# Antibody variants against a staphylococcal beta flower protein

Target, a 4-fold beta flower domain-containing protein from Staphylococcus: MNFYDRNGNATAYTEDNTHVYLFNGKAVVYFQCNKVYGFNGSHLGWFENGCIRDLKGKCVMFSSKASGGPIKPIKNKAPGKNIKEDMPIKKNRKQVKIKNIYHIAWSRLSGIDFLLQGV

Starting antibody Fv: VH: EVQLLESGGGLVQPGGSLRLSCAASGFTDTTLLSSWVRQAPGKGLEWVSSISRDGSTTYYADSVKGRFTISRDNSKNTLYLQMNSLRAEDTAVYYCARRLYRGGGGYISMAVWGQGTTVTVSS VL: QAVLTQPASLSASPGASASLTCTLRSGILVSINNVYWYQQKPGSPPQYLLRYDPFLGKQQGSGVPSRFSGSKDASANAGILLISGLQSEDEADYYCMISHNRVNVFGGGTKLTVL

Modelled complex:
């Protein structure tokens, strides 16, 4: 499952519906239920209805199964997947933030900037 | 001091089989053993195979896929390369390699190398 | 077309700088790929020098002198290994490596001569 940014570029992917990788093979976030966590333990947002959303409920990236949120661009061809780097050690998860309602706007964070918050 | 010691190299006829071993000493985390890389005489480096830290995913160069199998025995702190259907072009020095942990940067594959074991495939 | 292209040889004087290039094939972008650098001296196994991560920057190997640095040239689609203050012990073969399409690929290597 690929995650595309607001410009339709494939930014990241998952193969186990739990761990998310950049195409260079770096593990950047993981899902706990529908919550998105960085490996540093930060709660970064939510994964629901095929979309990764920031803490304000705004879409950061979308998958082919996306519903709701902003109008999505045409998906560009994804790059080749590099060999996965081994995951960093998961730090203890910080407290879950209050869930905002789904917003129809794109996040101000780029897909890369959103994912790097967890490093 | 961490040492990687390859063994099991030798002379073998085409079509034969050989099992390479890489024993680790000086560290207890067997999941750091990651990869095999080979170098034919007078040639450059060629990656052969890698295994993920959890052992769930294996990767192979196209030149060896279907013939070679990487595995790891955590109880013996050993990485293996089973080589079947050997060909003359498999003649090389075979290095094992391990990961190096860099904190927030994660693990760097193929960061520490052994001394190598020589495989010669000749009739 | 080769996935990675390195010049076969490079010469530089002691105390000077050497810039080793690793050009990625068209369609494989240096802006999203990690470029690994290895040094190999005759009769010895390769040694990891550093990795340039396009998002996190340089990740130096243990004991590797700071005069070794990594960067990229996006316009040339190339990874760069810079060796400043060249010393005679820097004379070696240098290999770059990337992960691409679920395989690791080494460049052909550059023989650095320090004259």
């Amino acid at each position: 499952m690929n995650f595309y940014d607001r410009n339709g570029n494939a930014t990241a992917y998952t193969e186990d519906n739990t761990h998310v990788y950049l195409f260079n093979g770096k593990a950047v976030v993981y899902f706990q239920c529908n919550k998105v966590y960085g490996f540093n333990g930060s709660h970064l947002g939510w994964f629901e209805n095929g979309c990764i959303r920031d803490l304000k409920g705004k879409c950061v990236m979308f998958s082919s199964k996306a519903s709701g949120g902003p109008i999505k661009p045409i998906k560009n061809k994804a790059p080749g997947k590099n060999i996965k780097e081994d995951m960093p050690i998961k730090k203890n998860r910080k407290q879950v933030k209050i869930k905002n309602i789904y917003h129809i706007a794109w996040s101000r964070l780029s897909g890369i900037d959103f994912l790097l918050q967890g490093v | 001091e961490v040492q990687l010691l390859e063994s099991g190299g030798g002379l073998v006829q085409p079509g034969g089989s050989l099992r390479l071993s890489c024993a680790a000493s000086g560290f207890t985390d067997t999941t750091l053993l990651s990869s095999w890389v080979r170098q034919a005489p007078g040639k450059g480096l060629e990656w052969v195979s890698s295994i993920s830290r959890d052992g769930s995913t294996t990767y192979y160069a196209d030149s060896v896929k279907g013939r070679f199998t990487i595995s790891r025995d955590n109880s013996k702190n050993t990485l293996y390369l089973q080589m079947n259907s050997l060909r003359a072009e498999d003649t090389a020095v075979y290095y094992c390699a391990r990961r190096l942990y860099r904190g927030g940067g994660g693990y760097i594959s193929m960061a520490v190398w052994g001394q190598g074991t020589t495989v010669t495939v000749s009739s | 077309q080769a996935v990675l292209t390195q010049p076969a040889s490079l010469s530089a004087s002691p105390g000077a700088s050497a810039s080793l290039t690793c050009t990625l094939r068209s369609g494989i972008l240096v802006s999203i790929n990690n470029v690994y650098w290895y040094q190999q001296k005759p009769g010895s196994p390769p040694q990891y020098l550093l990795r340039y991560d396009p998002f996190l920057g340089k990740q130096q190997g243990s004991g590797v002198p700071s005069r070794f640095s990594g960067s990229k040239d996006a316009s040339a689609n190339a990874g760069i290994l810079l060796i400043s203050g060249l010393q005679s012990e820097d004379e070696a073969d240098y290999y770059c490596m990337i992960s691409h399409n679920r395989v690791n690929v080494f460049g052909g290597g550059t023989k650095l001569t320090v004259l």

The site centers on a target loop running from Pro79 to Ile89, with Glu15, Leu22, Lys26 and the helix residue Ile112 nearby. Antibody residues carry the prefix H: for the heavy chain or L: for the light chain, and unprefixed residues belong to the target. Numbering is sequential along each chain and follows no antibody scheme.

All structures and binding changes here are computed from modelled interfaces, not measured.

## L:phenylalanine 55 to tyrosine

What does adding a hydroxyl to this CDR-L2 ring do?

Result: Predicted binding is improved. The phenylalanine rests against target Leu22 and Ile112, and tyrosine keeps that hydrophobic contact while also reaching Asn24. A ring with a polar tip plausibly suits a nonpolar patch with an amide at its edge. The mutation is carried forward.

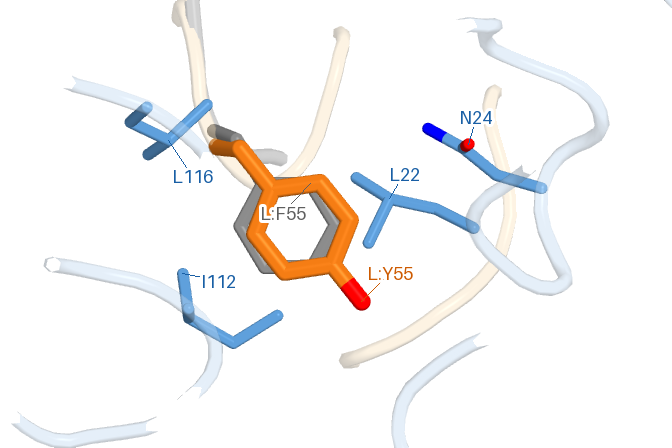
L:phenylalanine 55 to tyrosine, with the old side chain in gray, the new one in orange, and target Leu22, Asn24, Ile112 and Leu116 in blue. These views use one predicted model apiece and draw its polar contacts as dashes; the text counts only contacts that most of the models share.

## L:arginine 102 to asparagine

How does a short, neutral side chain compare with arginine in CDR-L3?

Result: Predicted binding is essentially unchanged. The arginine forms a salt bridge with target Glu15 and a backbone hydrogen bond with Lys81, but also sits near that lysine's positive charge. Asparagine only grazes Lys81, Asn82 and Ile83. Lost attraction and relieved repulsion may roughly cancel. The best design so far keeps arginine.

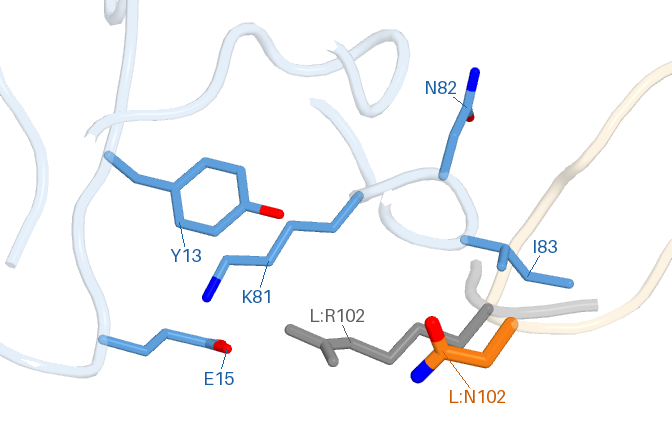
L:arginine 102 to asparagine, beside target Glu15, Lys81, Asn82 and Ile83.

## L:valine 103 to tyrosine

What happens with a larger side chain at the next CDR-L3 position?

Result: The predicted effect is neutral. Valine makes only glancing contact with target Ile83, and tyrosine does the same, so the added bulk seems to find no useful surface. Valine stays.

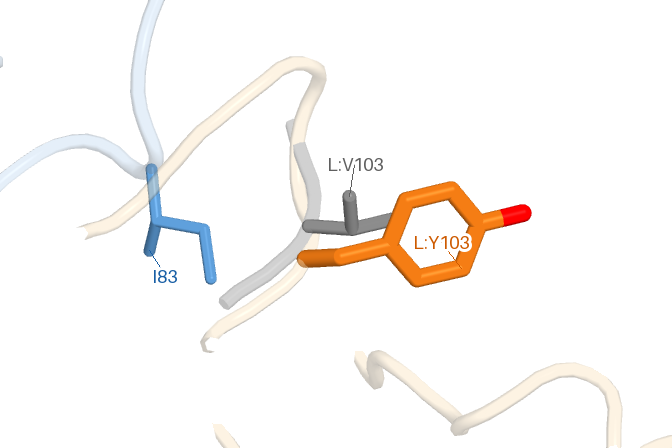
L:valine 103 to tyrosine, near target Ile83.

## L:tyrosine 36 to asparagine

What follows when this CDR-L1 ring becomes a small amide?

Result: The candidate is disfavored by the calculation. The tyrosine only brushes target Glu85, which does little to explain the loss, and the asparagine variant cannot be placed reliably on the target. The ring may support neighboring antibody residues, and it is retained.

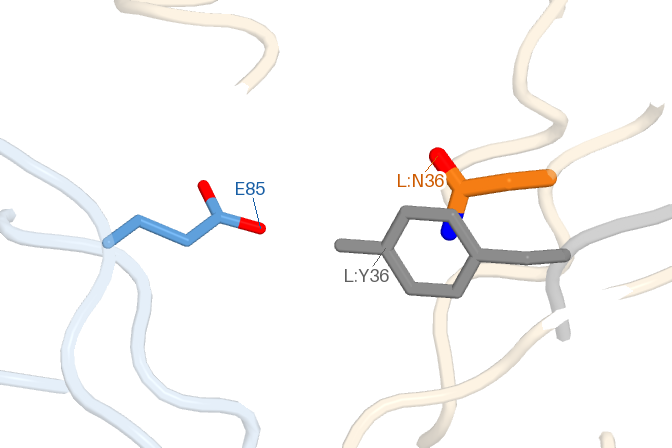
L:tyrosine 36 to asparagine, near target Glu85.

## L:arginine 51 to tyrosine

How does the interface respond to an uncharged ring at this framework position?

Result: Predicted affinity is much lower. The arginine forms a salt bridge with target Glu85, although it also lies near the positive Lys26. With tyrosine, the binding arrangement is too uncertain to describe. The likely lesson is that pairing with Glu85 outweighs the nearby repulsion, so arginine remains.

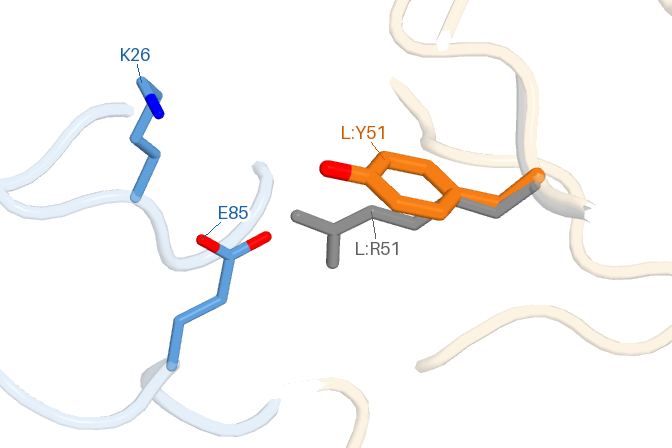
L:arginine 51 to tyrosine, with target Lys26 and Glu85.

## H:tyrosine 59 to isoleucine

How does a branched aliphatic side chain fare in place of this CDR-H2 ring?

Result: The modelled interaction gets weaker. Both residues lie against target Ile83, so simply offering it a hydrophobic partner does not appear to be enough. Tyrosine's shape or its hydroxyl could matter, and the mutation is dropped.

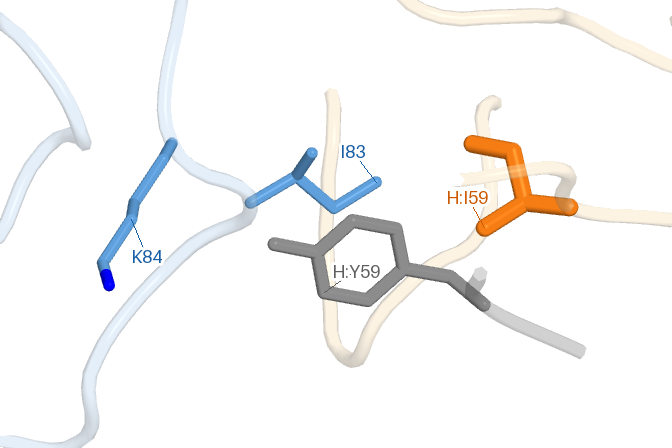
H:tyrosine 59 to isoleucine, beside target Ile83 and Lys84.

## H:tyrosine 59 to phenylalanine

What if the same position keeps its ring and gives up only the hydroxyl?

Result: Predicted binding is reduced. Phenylalanine also maintains the contact with target Ile83. Both replacements lack the hydroxyl, which suggests that this group contributes, though no hydrogen bond to the target accounts for it. Tyrosine stays.

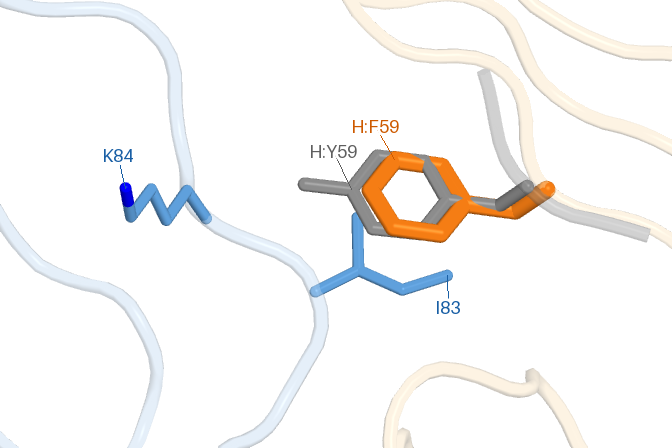
H:tyrosine 59 to phenylalanine, beside target Ile83 and Lys84.

## H:arginine 53 to asparagine

What is the effect of a smaller, neutral residue at this CDR-H2 position?

Result: The calculation favors it. Like arginine, asparagine lies against target Asp86 and hydrogen bonds to it through the backbone, so no salt bridge is sacrificed. Elsewhere, the backbone of H:Gly104 gains a hydrogen bond to Lys26, and H:Tyr107 gains one to the backbone of Met87. The shorter side chain may let CDR-H3 settle closer to the target. This candidate becomes the best design so far.

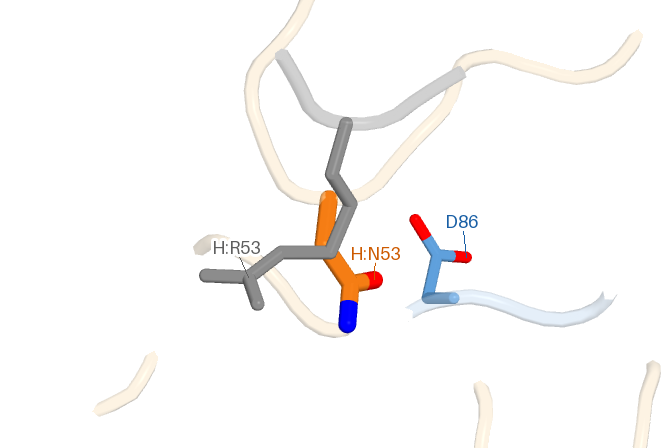
H:arginine 53 to asparagine, next to target Asp86.

## L:asparagine 104 to tyrosine

What does an aromatic ring do in place of this CDR-L3 amide?

Result: Predicted affinity is higher. Asparagine has no consistent contact with the target, whereas tyrosine meets Ile83, probably helping to bury that hydrophobic side chain. Hydrogen bonds also appear from the backbone of H:Tyr107 to Glu85 and from L:Ser99 to the backbone of Ile83. The mutation is kept.

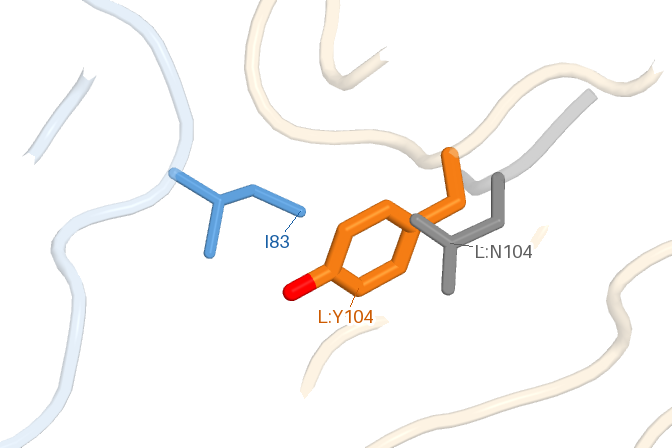
L:asparagine 104 to tyrosine, with target Ile83.

## H:tyrosine 107 to valine

What happens when this CDR-H3 residue becomes small and branched?

Result: The predicted effect is strongly negative. The tyrosine sits against target Asp86, hydrogen bonds to the backbone of Met87, and uses its own backbone to bond with Glu85. The valine variant yields no trustworthy model of the complex. Valine is probably too short to cover this stretch of loop, and tyrosine is retained.

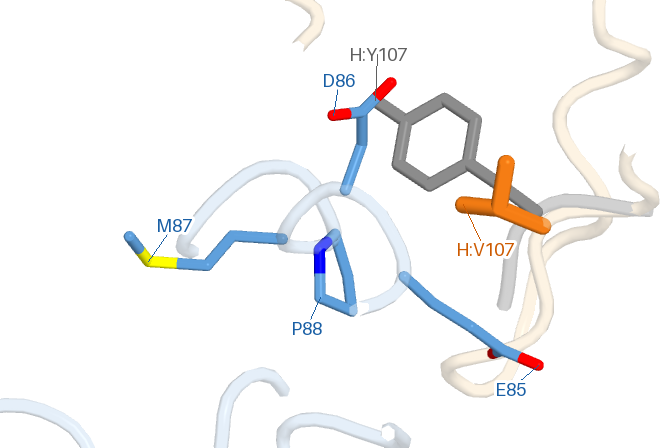
H:tyrosine 107 to valine, along target Glu85, Asp86, Met87 and Pro88.

## L:tyrosine 104 to methionine

How does a flexible hydrophobic side chain compare with the ring now at this position?

Result: Predicted affinity is lower. Methionine still contacts target Ile83, but the backbone hydrogen bonds from H:Gly104 to Lys26 and from H:Tyr107 to Glu85 disappear, and L:Arg51 comes near the like charge of Lys26. The rigid ring may help hold the wider interface in place. The best design so far keeps tyrosine.

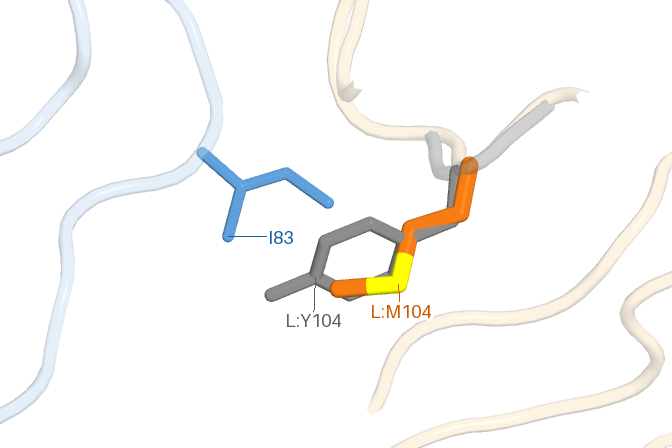
L:tyrosine 104 to methionine, with target Ile83.

## H:arginine 99 to threonine

What comes of exchanging this CDR-H3 charge for a small polar side chain?

Result: The modelled interaction gets stronger. Arginine's salt bridge with target Asp86 is lost, and threonine hardly reaches that residue. Asp86 instead changes partners, leaving H:Asn53 to rest against H:Leu32 and hydrogen bond with the backbone of H:Leu33. Meanwhile H:Tyr107 gains packing against Met87, and H:Tyr101 loses its contact with Pro88.

Removing the long arginine may let the target loop seat against CDR-H1, a fit apparently worth more than the salt bridge. The mutation is carried forward.

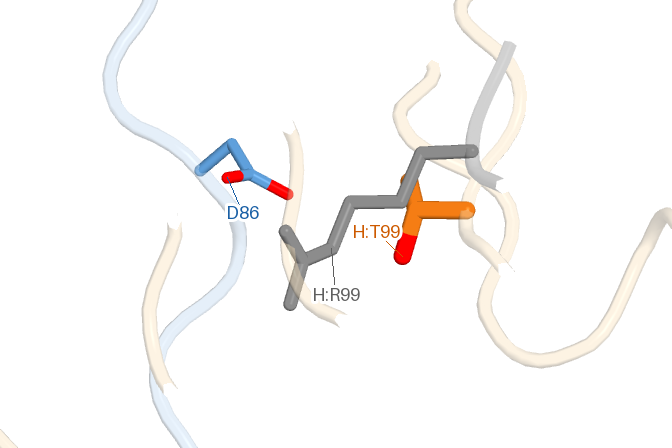
H:arginine 99 to threonine, near target Asp86.

## H:tyrosine 107 to leucine

How does leucine, longer than valine, fare at this position?

Result: Predicted binding is greatly reduced. In the best design so far, the tyrosine spans target Asp86, Met87 and Pro88. Leucine contacts only Glu85 and Asp86, and the return of H:Asn53 to Asp86 does not compensate. Together with the valine candidate, this suggests a need for tyrosine's reach and flat surface. Tyrosine stays.

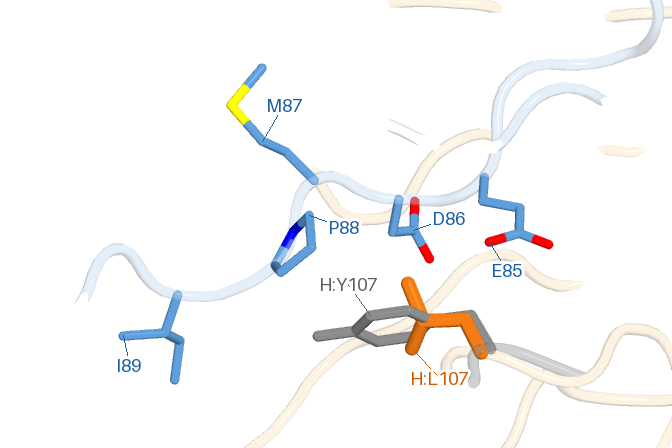
H:tyrosine 107 to leucine, along target Glu85 through Ile89.

## H:leucine 33 to valine

What does shortening this CDR-H1 side chain do?

Result: The candidate is strongly disfavored by the calculation. Valine keeps the backbone hydrogen bond to target Asp86 and even adds packing against it, so the contacts do not explain the outcome. Branching closer to the backbone might disturb the loop's shape or its internal support. Leucine is retained.

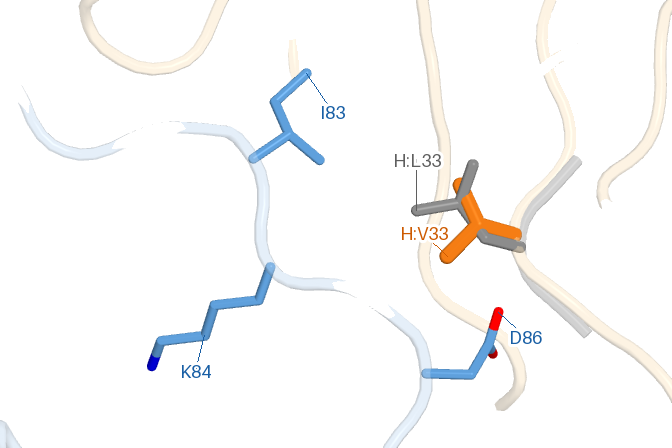
H:leucine 33 to valine, with target Ile83, Lys84 and Asp86.

## The final design

The best design overall combines L:phenylalanine 55 to tyrosine, H:arginine 53 to asparagine, L:asparagine 104 to tyrosine and H:arginine 99 to threonine. Its predicted affinity is much higher than that of the start, and its interface is modelled with confidence.

Final sequence: VH: EVQLLESGGGLVQPGGSLRLSCAASGFTDTTLLSSWVRQAPGKGLEWVSSISNDGSTTYYADSVKGRFTISRDNSKNTLYLQMNSLRAEDTAVYYCARTLYRGGGGYISMAVWGQGTTVTVSS VL: QAVLTQPASLSASPGASASLTCTLRSGILVSINNVYWYQQKPGSPPQYLLRYDPYLGKQQGSGVPSRFSGSKDASANAGILLISGLQSEDEADYYCMISHNRVYVFGGGTKLTVL

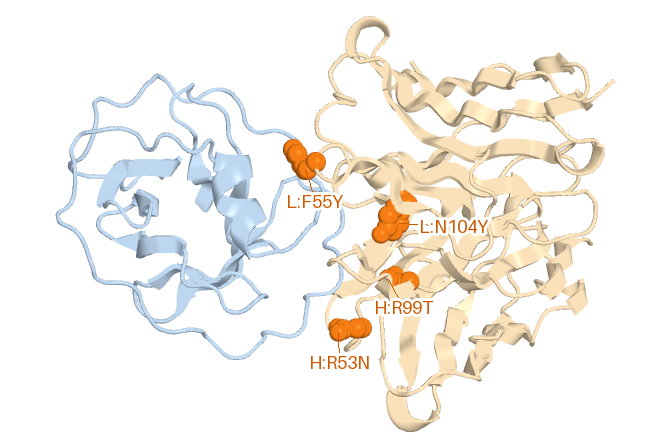
The final complex, with the target in pale blue, the antibody in pale orange, and side chains that differ from the start as orange spheres.

## What this target wants from a binder

The predictions favor tyrosines across the site: H:Tyr107 along target Asp86 to Pro88, H:Tyr59 and L:Tyr104 around Ile83, and L:Tyr55 against Leu22 and Ile112. Every nonaromatic replacement tried among these is disfavored, and tyrosine outranks phenylalanine wherever the two are compared. Placement matters, however, since a ring replacing L:Val103 adds no predicted benefit.

The neighboring acids in the target loop appear to want different partners. For Glu85, the calculation favors the positive charge of L:Arg51. For Asp86, it favors packing and a backbone hydrogen bond from CDR-H1, with the small, neutral H:Asn53 and H:Thr99 in place of arginines. The charge of L:Arg102 seems dispensable.

The predictions argue most against putting an aliphatic residue in place of H:Tyr107, giving up the salt bridge of L:Arg51, or shortening H:Leu33. They also favor keeping L:Tyr36, even though its direct contact with the target is slight.